# Mutating a minibinder against a bacterial MaoC-like protein

A phenylalanine on a beta strand is the landmark of this site, which also takes in nearby helices and loops. The target is a bacterial MaoC-like domain-containing protein, and the binder is a three-helix minibinder of 70 residues. All structures and binding outcomes here are computed predictions, not measurements.

Target sequence: MKVVEVAGLADYVGKELGTSDWFQIDQERINAFADATLDHQFIHVDPEQARSTPFGTTIAHGYLTLSLLPYLQASIDDFLMPKGMKMAMNYGFDKLRFMAPVKEGKRIRARATLLETTEKREGQWLLKFAFTVDIEGEDKPALAAEWLLMYFV

Starting binder: GLTVKQAAELVLSLMRQLAESSFDEDSDYFEAAKQLAAILRRAVEESGGEDRELALRVLKAYDELRERLQ

In silico complex, binder last:
């Protein structure tokens, strides 16, 4: 992570902050997510039937890919941390689009750009990040999101 | 091969996922739903009974969603 004075956060608006490490989504992880969310639709958990669909394989739940954002973000070396930060909170999303399925066995990575920074109250900084989740070897990302993080300094 | 019930179920699932996000009609999820809808349209022509009725209901929902997204 890159430590930045709050007064300097605006200098990073519009700048790409980097990419995460690649992460493989395999059937075991998909099955665990299906168990956790009670979503056992055949497209996620039945490889034989999934072969007959336009996807040709099982696919990860879109929400599985989304739920990995905090993990992926943690491996972005230049991701911003305000100096003196005491806490960061997931504040939600302004936009979210699911664009392409993550087929079983594919690797994904997150890419981040700072879009906005706002001091909502003294010491409470709302940062909006554009995130895409790339799929290795594919032009279309798995998802695009505007992720809101509230930093307390 | 997919049964009519499986194709119908998947179309409804894909539509739900698209409705839960800022829909992009260029998404691969939408393209998959379109291909499955074509299977359901053939089933309407070639099947009777419960399969035909199910295909018609799902196609009606799919066509309505597609119309709202244009």
């Amino acid at each position: 992570m890159k430590v930045v004075e709050v007064a300097g956060l605006a200098d990073y608006v519009g700048k790409e902050l980097g990419t995460s490490d690649w992460f493989q989504i395999d059937q075991e992880r998909i099955n665990a997510f299906a168990d956790a969310t009670l979503d056992h639709q055949f497209i996620h958990v039945d490889p034989e039937q999934a072969r007959s669909t336009p996807f040709g394989t099982t696919i990860a739940h879109g929400y599985l890919t989304l739920s990995l954002l905090p993990y992926l973000q943690a491996s972005i070396d230049d991701f911003l941390m305000p100096k003196g930060m005491k806490m960061a909170m997931n504040y939600g999303f302004d936009k979210l689009r699911f664009m392409a399925p993550v087929k079983e066995g594919k690797r994904i990575r997150a890419r981040a750009t700072l879009l906005e920074t706002t001091e909502k109250r003294e010491g409470q900084w709302l940062l909006k990040f554009a995130f895409t989740v790339d799929i290795e070897g594919e032009d279309k990302p798995a998802l695009a999101a505007e992720w809101l993080l509230m930093y307390f300094v | 091969g997919l049964t009519v019930k499986q194709a119908a179920e998947l179309v409804l699932s894909l539509m739900r996922q698209l409705a839960e996000s800022s829909f992009d009609e260029d998404s691969d999820y939408f393209e998959a739903a379109k291909q499955l809808a074509a299977i359901l349209r053939r089933a309407v022509e070639e099947s009777g009974g419960e399969d035909r009725e199910l295909a018609l209901r799902v196609l009606k929902a799919y066509d309505e969603l597609r119309e709202r997204l244009q």

That landmark is target Phe98. The binder's first helix runs from target Phe42 toward Tyr63, the following loop lies along the Phe98 strand, and the second helix meets target Pro54, Phe55 and Met99 through Pro101. Each trial mutates the parent, meaning the best design so far.

## Trial 1: Gly1 to Leu, Leu2 to Gln

At the binder's N-terminus, the Gly1 backbone hydrogen-bonds to target Ser52, while Leu2 rests against target Phe42, Ser52 and Thr53. Predicted affinity falls. The variant has no reliable pose, so losing a hydrophobic contact at position 2 is only a plausible explanation.

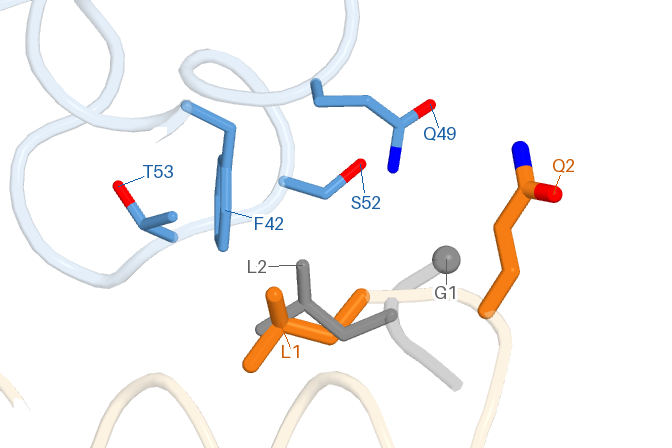
Gly1 to Leu and Leu2 to Gln, overlaid on the parent's pose, with old side chains gray, new ones orange, and target Phe42, Gln49, Ser52 and Thr53 blue. The close-ups each come from a single predicted structure, whose polar contacts are dashed; only those that persist from model to model count as bonds in the text.

## Trial 2: Leu2 to His

Only Leu2 changes, beside target Phe42, Ser52 and Thr53. The mutation is predicted to be harmful. Again the binder cannot be placed confidently, but both trials suggest that this patch prefers leucine to a more polar side chain.

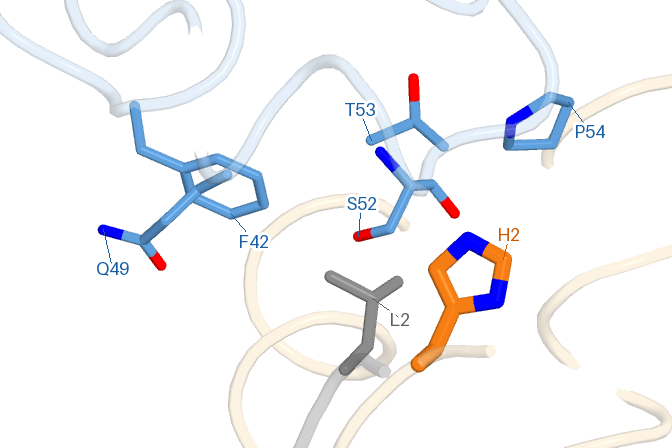
Leu2 to His near target Phe42, Ser52 and Thr53.

## Trial 3: Glu20 to Gln, Glu25 to Pro

Glu20, ending the first helix, hydrogen-bonds to target Tyr63; Glu25, in the loop, has no lasting contact. Predicted affinity rises sharply, and both mutations carry forward.

Gln20 keeps the bond, Pro25 stays off the target, and binder Tyr29 gains a hydrogen bond to the target Ala100 backbone. Proline may stiffen the loop, or shedding negative charge may help, but neither mutation is tested alone.

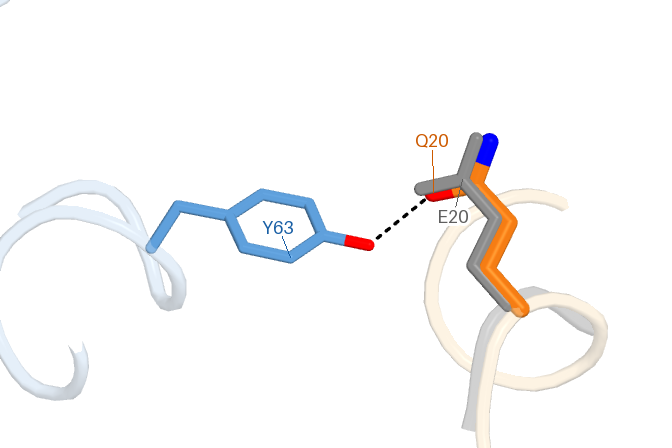
Glu20 to Gln beside target Tyr63.

## Trial 4: Leu14 to Ile, Ala32 to Met

Leu14 in the first helix touches target Phe55, and Ala32 in the second touches target Pro54 and Phe55. This variant is expected to be a weaker binder. Both replacements keep those partners, but the binder loses contacts elsewhere, including Tyr29's new hydrogen bond. The altered shapes may shift how the helices sit.

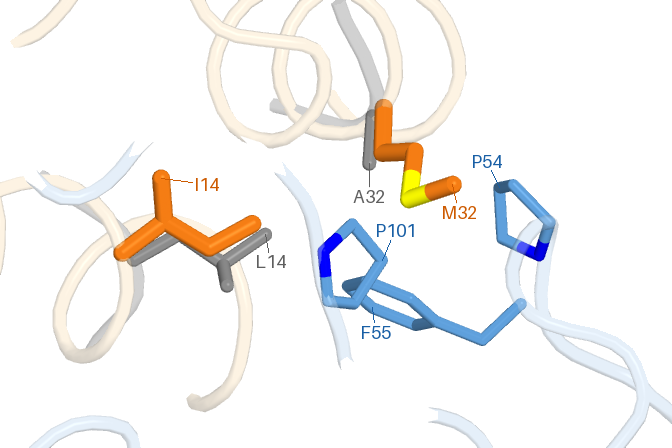
Leu14 to Ile and Ala32 to Met near target Pro54, Phe55 and Pro101.

## Trial 5: Leu18 to His, Asp26 to Gly

Leu18 in the first helix grazes target Phe98, and the loop backbone at Asp26 hydrogen-bonds to target Lys140. Together the mutations are predicted to be damaging.

His18 lies against Phe98, but Gly26 scarcely reaches Lys140. Binder Leu14 and Gln17 lose their packing, and binder Ser22 loses its backbone bond to target Leu96, losses that probably outweigh the gains.

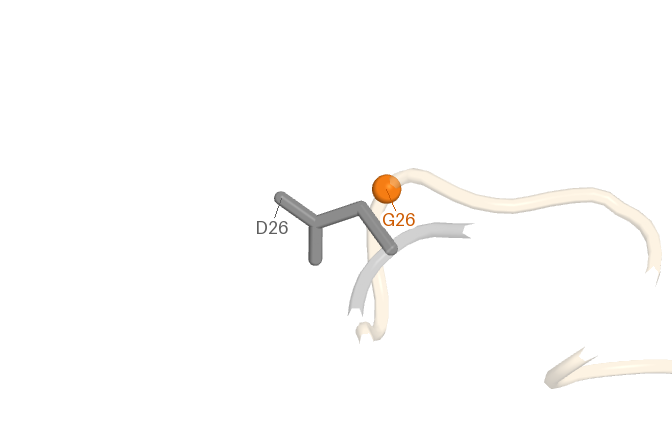
Asp26 to Gly, with no target residue near enough to draw.

## Trial 6: Gln20 to Trp, Asp26 to Tyr

Gln20 hydrogen-bonds to target Tyr63, as the Asp26 backbone does to target Lys140. Predicted affinity falls steeply. Both bonds survive and Trp20 adds packing against Tyr63, although binder Tyr29 loses its bond to target Ala100. These modest changes do not explain so large a drop.

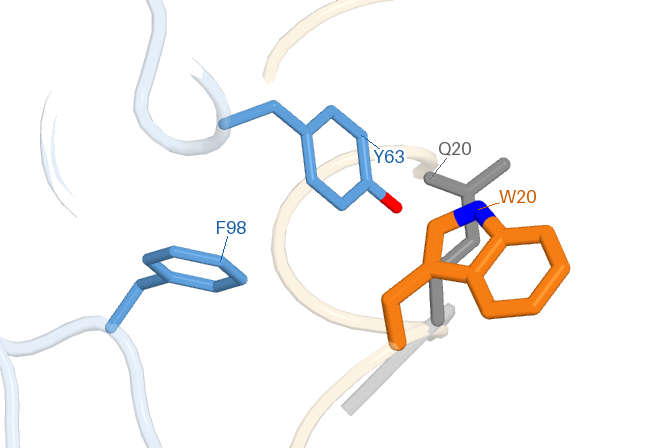
Gln20 to Trp with target Tyr63 and Phe98.

## Trial 7: Gly1 to Ser, Arg68 to Glu

Gly1 bonds through its backbone to target Ser52, while Arg68 in the third helix makes no persistent contact. The pair is predicted to be harmful. Ser1 keeps the bond and Glu68 remains outside the interface, so the contacts offer no explanation.

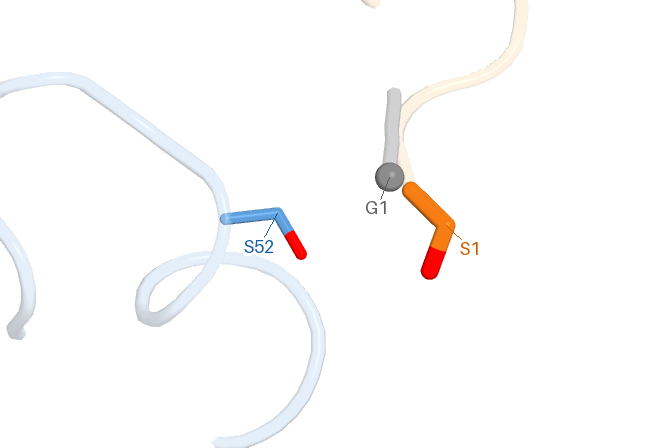
Gly1 to Ser beside target Ser52.

## Trial 8: Asp24 to Met, Ser27 to Met

In the parent's loop, Asp24 forms a salt bridge with target Arg97. Ser27 hydrogen-bonds to the target Phe98 backbone and touches target Met99. A much weaker binder is expected, and no dependable pose emerges. Methionine can replace neither polar interaction, which probably leaves the loop poorly anchored.

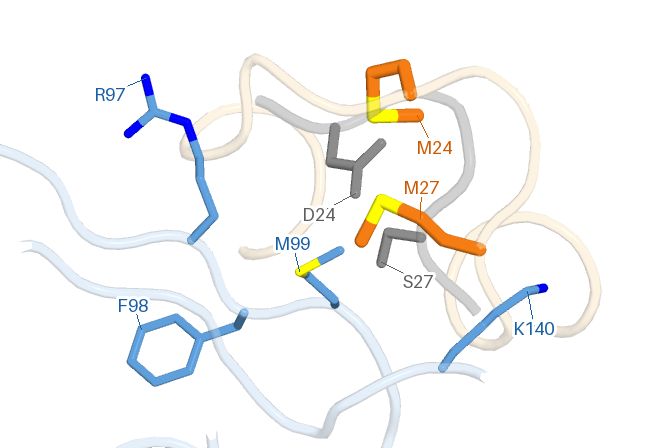
Asp24 to Met and Ser27 to Met near target Arg97, Phe98 and Met99.

## Trial 9: Gln6 to Phe, Asp26 to Tyr

Gln6 in the first helix lies against target Phe42 and Gln49, hydrogen-bonding to the latter; Asp26 bonds to target Lys140. The combination is predicted to be very damaging.

Tyr26 keeps the backbone bond. Phe6 retains the packing but cannot form the hydrogen bond, and the binder's N-terminus loses contacts. Position 6 may need a polar group, though Tyr26 could share the blame.

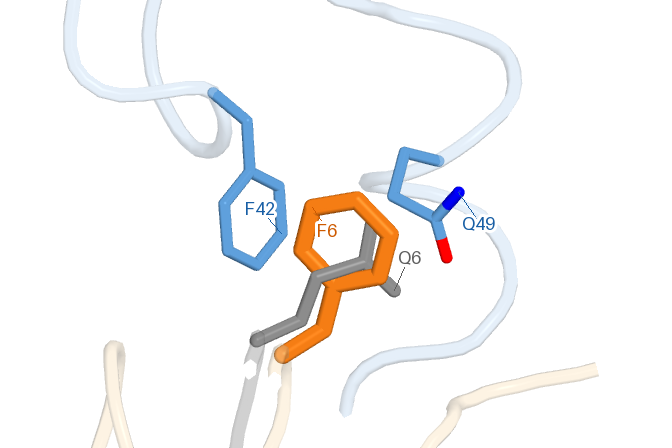
Gln6 to Phe beside target Phe42 and Gln49.

## Trial 10: Leu10 to Val, Asp26 to Tyr

Leu10 in the first helix nestles among target Phe42, Ile43 and Thr53, and Asp26 bonds to target Lys140. Predicted affinity falls. Tyr26 preserves its backbone bond, but the shorter Val10 no longer reaches Thr53. Poorer filling is a reasonable guess, although Tyr26 is never tested alone.

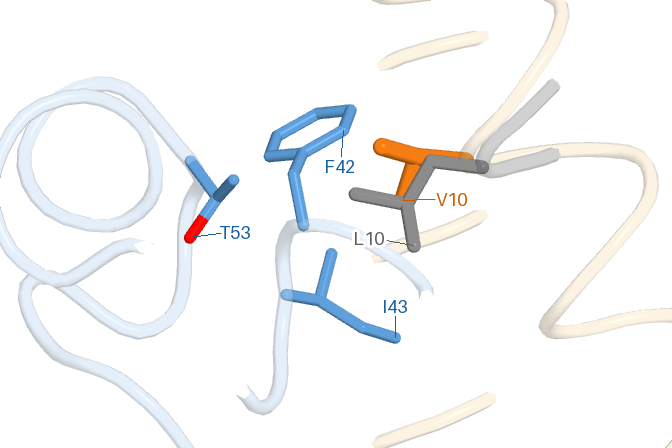
Leu10 to Val among target Phe42, Ile43 and Thr53.

## Trial 11: Gln20 to Tyr, Gln35 to Glu

Gln20 bonds to target Tyr63, and Gln35 in the second helix leans on target Pro54. The result is expected to be a far weaker binder.

Glu35 still meets Pro54, but Tyr20 loses the hydrogen bond and only brushes target Tyr63 and Leu96. As with Trp20, binder Tyr29 loses its bond to target Ala100. Large rings may fit position 20 poorly, though both come with a second mutation.

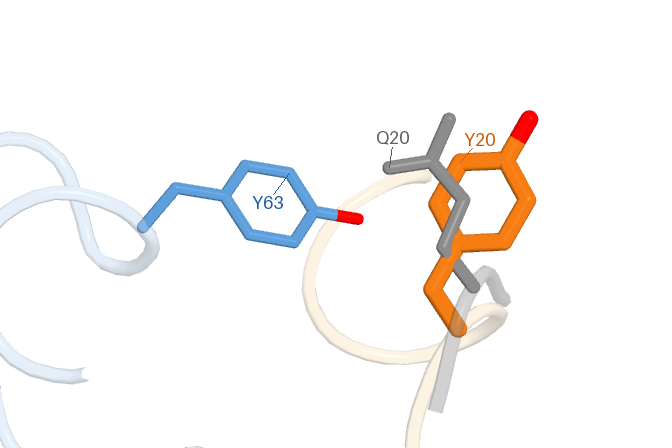
Gln20 to Tyr beside target Tyr63.

## Trial 12: Asp24 to Gly

Asp24 supplies the loop's salt bridge to target Arg97. Replacing it is predicted to be harmful. Gly24 hardly contacts the target, binder Ser22 switches its backbone pairing from target Leu96 to Phe98, and binder Leu14 and Gln17 lose their packing. Lost charge and added flexibility probably let the loop slip.

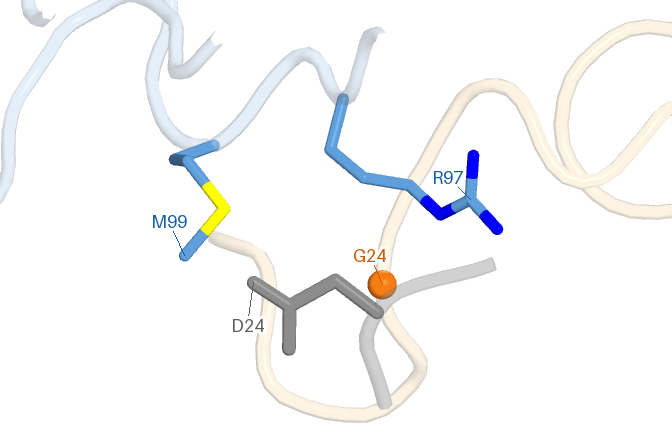
Asp24 to Gly near target Arg97 and Met99.

## Trial 13: Leu14 to Gln, Ala32 to Leu

Both original residues touch target Phe55, and Ala32 also meets target Pro54. There is a large fall in predicted affinity. Leu32 keeps both partners, whereas Gln14 makes no stable contact. Losing hydrophobic cover on Phe55 is a likely cost, and bulk at position 32 may add to it.

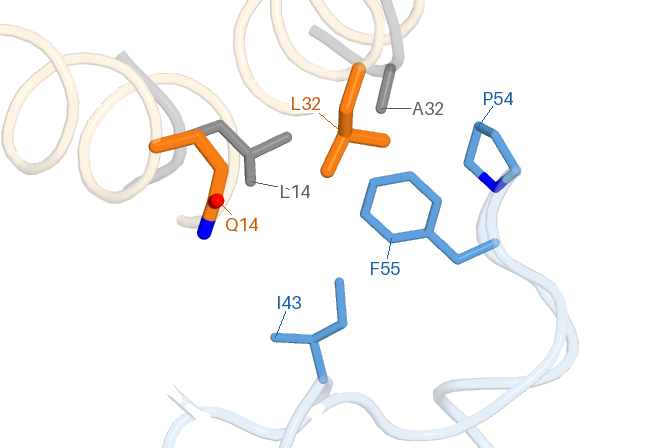
Leu14 to Gln and Ala32 to Leu near target Ile43, Pro54 and Phe55.

## Trial 14: Gln17 to Leu, Ala32 to Val

Gln17 in the first helix rests on target Phe98, and Ala32 on target Pro54 and Phe55. The pair is predicted to be advantageous and joins the parent. Val32 keeps the same partners, while Leu17 touches both target Tyr63 and Phe98. A nonpolar side chain plausibly suits those aromatic rings better than an amide does.

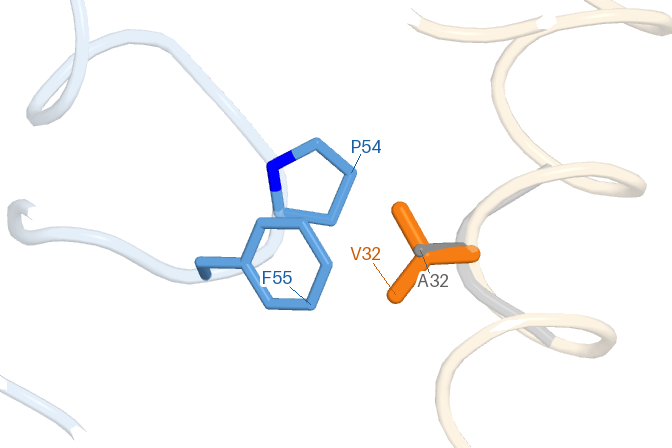
Ala32 to Val against target Pro54 and Phe55.

## Trial 15: Ser22 to Asp

Loop residue Ser22 pairs backbone to backbone with target Leu96. Predicted affinity rises, so Asp22 is carried forward. It preserves that pairing, adds a hydrogen bond to the Leu96 backbone, and fits against target Lys95 and Leu96. The closer fit probably helps, as may a negative charge near the lysine, although no salt bridge appears.

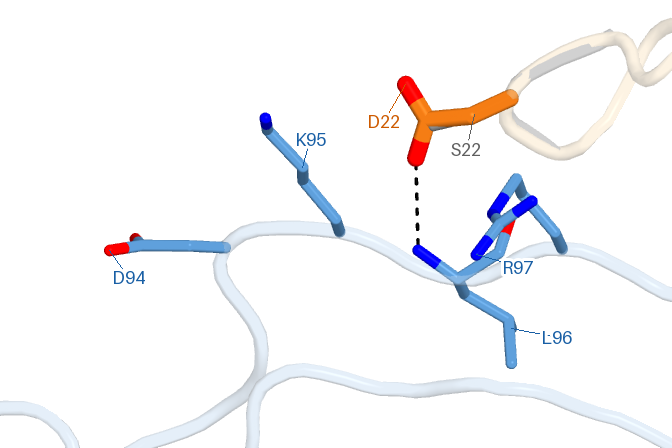
Ser22 to Asp alongside target Asp94, Lys95, Leu96 and Arg97.

## Trial 16: Val32 to Ala

Val32, against target Pro54 and Phe55, returns to its starting identity. The reversal is predicted to be harmless, with essentially no change, and the parent keeps valine. Ala32 touches the same partners. This suggests that Leu17 supplies most of the gain in trial 14.

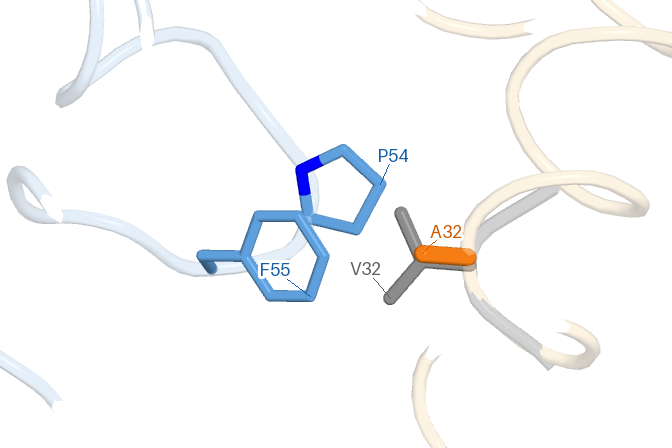
Val32 to Ala against target Pro54 and Phe55.

## Trial 17: Ser21 to Leu, Val32 to Trp

Ser21 begins the loop against target Leu96 and Phe98, while Val32 meets target Pro54 and Phe55. These mutations are predicted to be severely harmful, and the variant's placement is uncertain. Both add bulk where small residues already reach the target, so crowding is a likely cause.

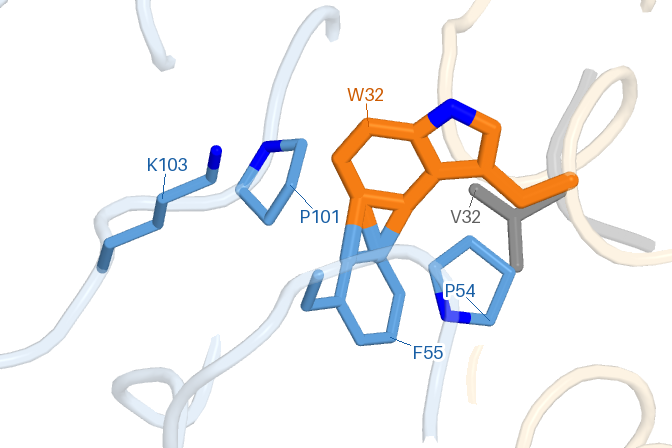
Val32 to Trp near target Pro54, Phe55 and Pro101.

## Trial 18: Gln6 to Glu, Asp26 to Pro

Gln6 touches target Phe42 and bonds to target Gln49; the Asp26 backbone bonds to target Lys140. Predicted affinity falls heavily, with no trustworthy pose to inspect. Glutamate may put an unwelcome charge beside Phe42, and proline may force an unsuitable loop shape.

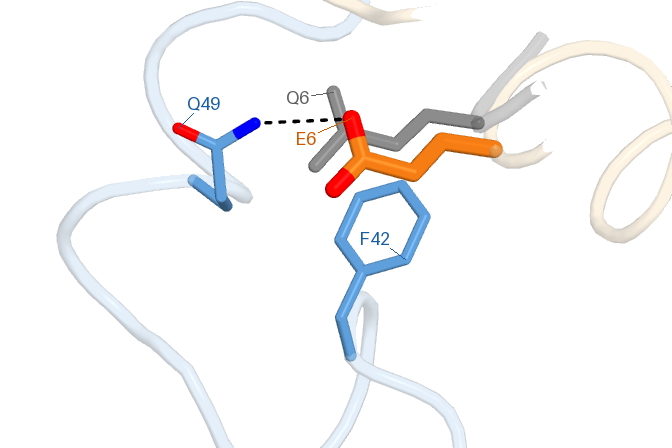
Gln6 to Glu beside target Phe42 and Gln49.

## Trial 19: Ser21 to Phe

Ser21, next to target Leu96 and Phe98, now changes alone. The variant is expected to be a weaker binder. Phe21 keeps both partners and reaches target Tyr63, but binder Leu17 loses its contact with that ring. The larger residue may simply displace a useful contact, consistent with the crowding suspected for Leu21.

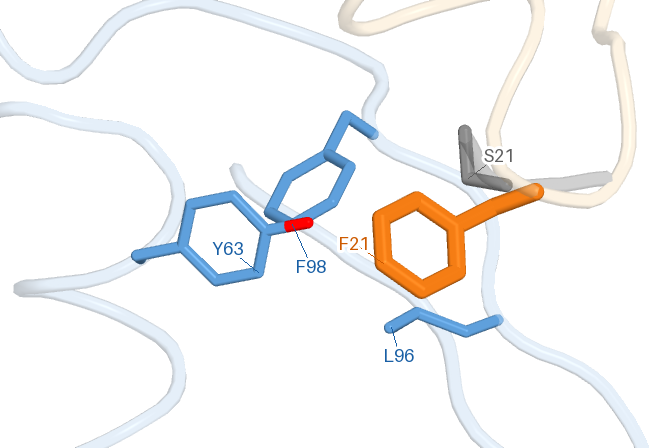
Ser21 to Phe among target Tyr63, Leu96 and Phe98.

## The resulting design and what the target wants

The best design comes from trial 15 and combines Gln17 to Leu, Glu20 to Gln, Ser22 to Asp, Glu25 to Pro and Ala32 to Val. It is expected to be a much stronger binder than the start, and its interface is confidently modelled.

Final binder: GLTVKQAAELVLSLMRLLAQSDFDPDSDYFEVAKQLAAILRRAVEESGGEDRELALRVLKAYDELRERLQ

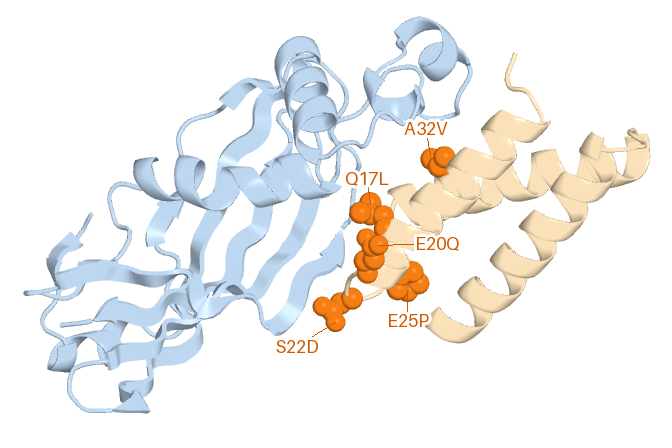
The whole final complex, with the target pale blue, the binder pale orange, and side chains that differ from the start as orange spheres.

Along the binder's N-terminus and first helix, the predictions favor leucines: Leu2 on target Ser52 and Thr53, Leu10 on target Phe42, Ile43 and Thr53, Leu14 on target Phe55, and Leu17 on target Tyr63 and Phe98. Neutral amides at binder positions 6 and 20 supply hydrogen bonds to target Gln49 and Tyr63.

In the loop, they favor polar anchors: Asp22 at target Lys95 and Leu96, Asp24 opposite target Arg97, and Ser27 at the target Phe98 backbone. Binder Asp28 and Tyr29 continue the interface over target Met99 through Pro101, though neither is mutated. Small residues suit the close approaches, with serine at binder position 21 and alanine or valine at 32.

The predictions argue against polar replacements for binder Leu2 and Leu14, bulky residues at 20, 21 and 32, and removing Asp24 or Asp26. That evidence is firmest at positions 2, 21 and 24, where single mutations isolate the effect.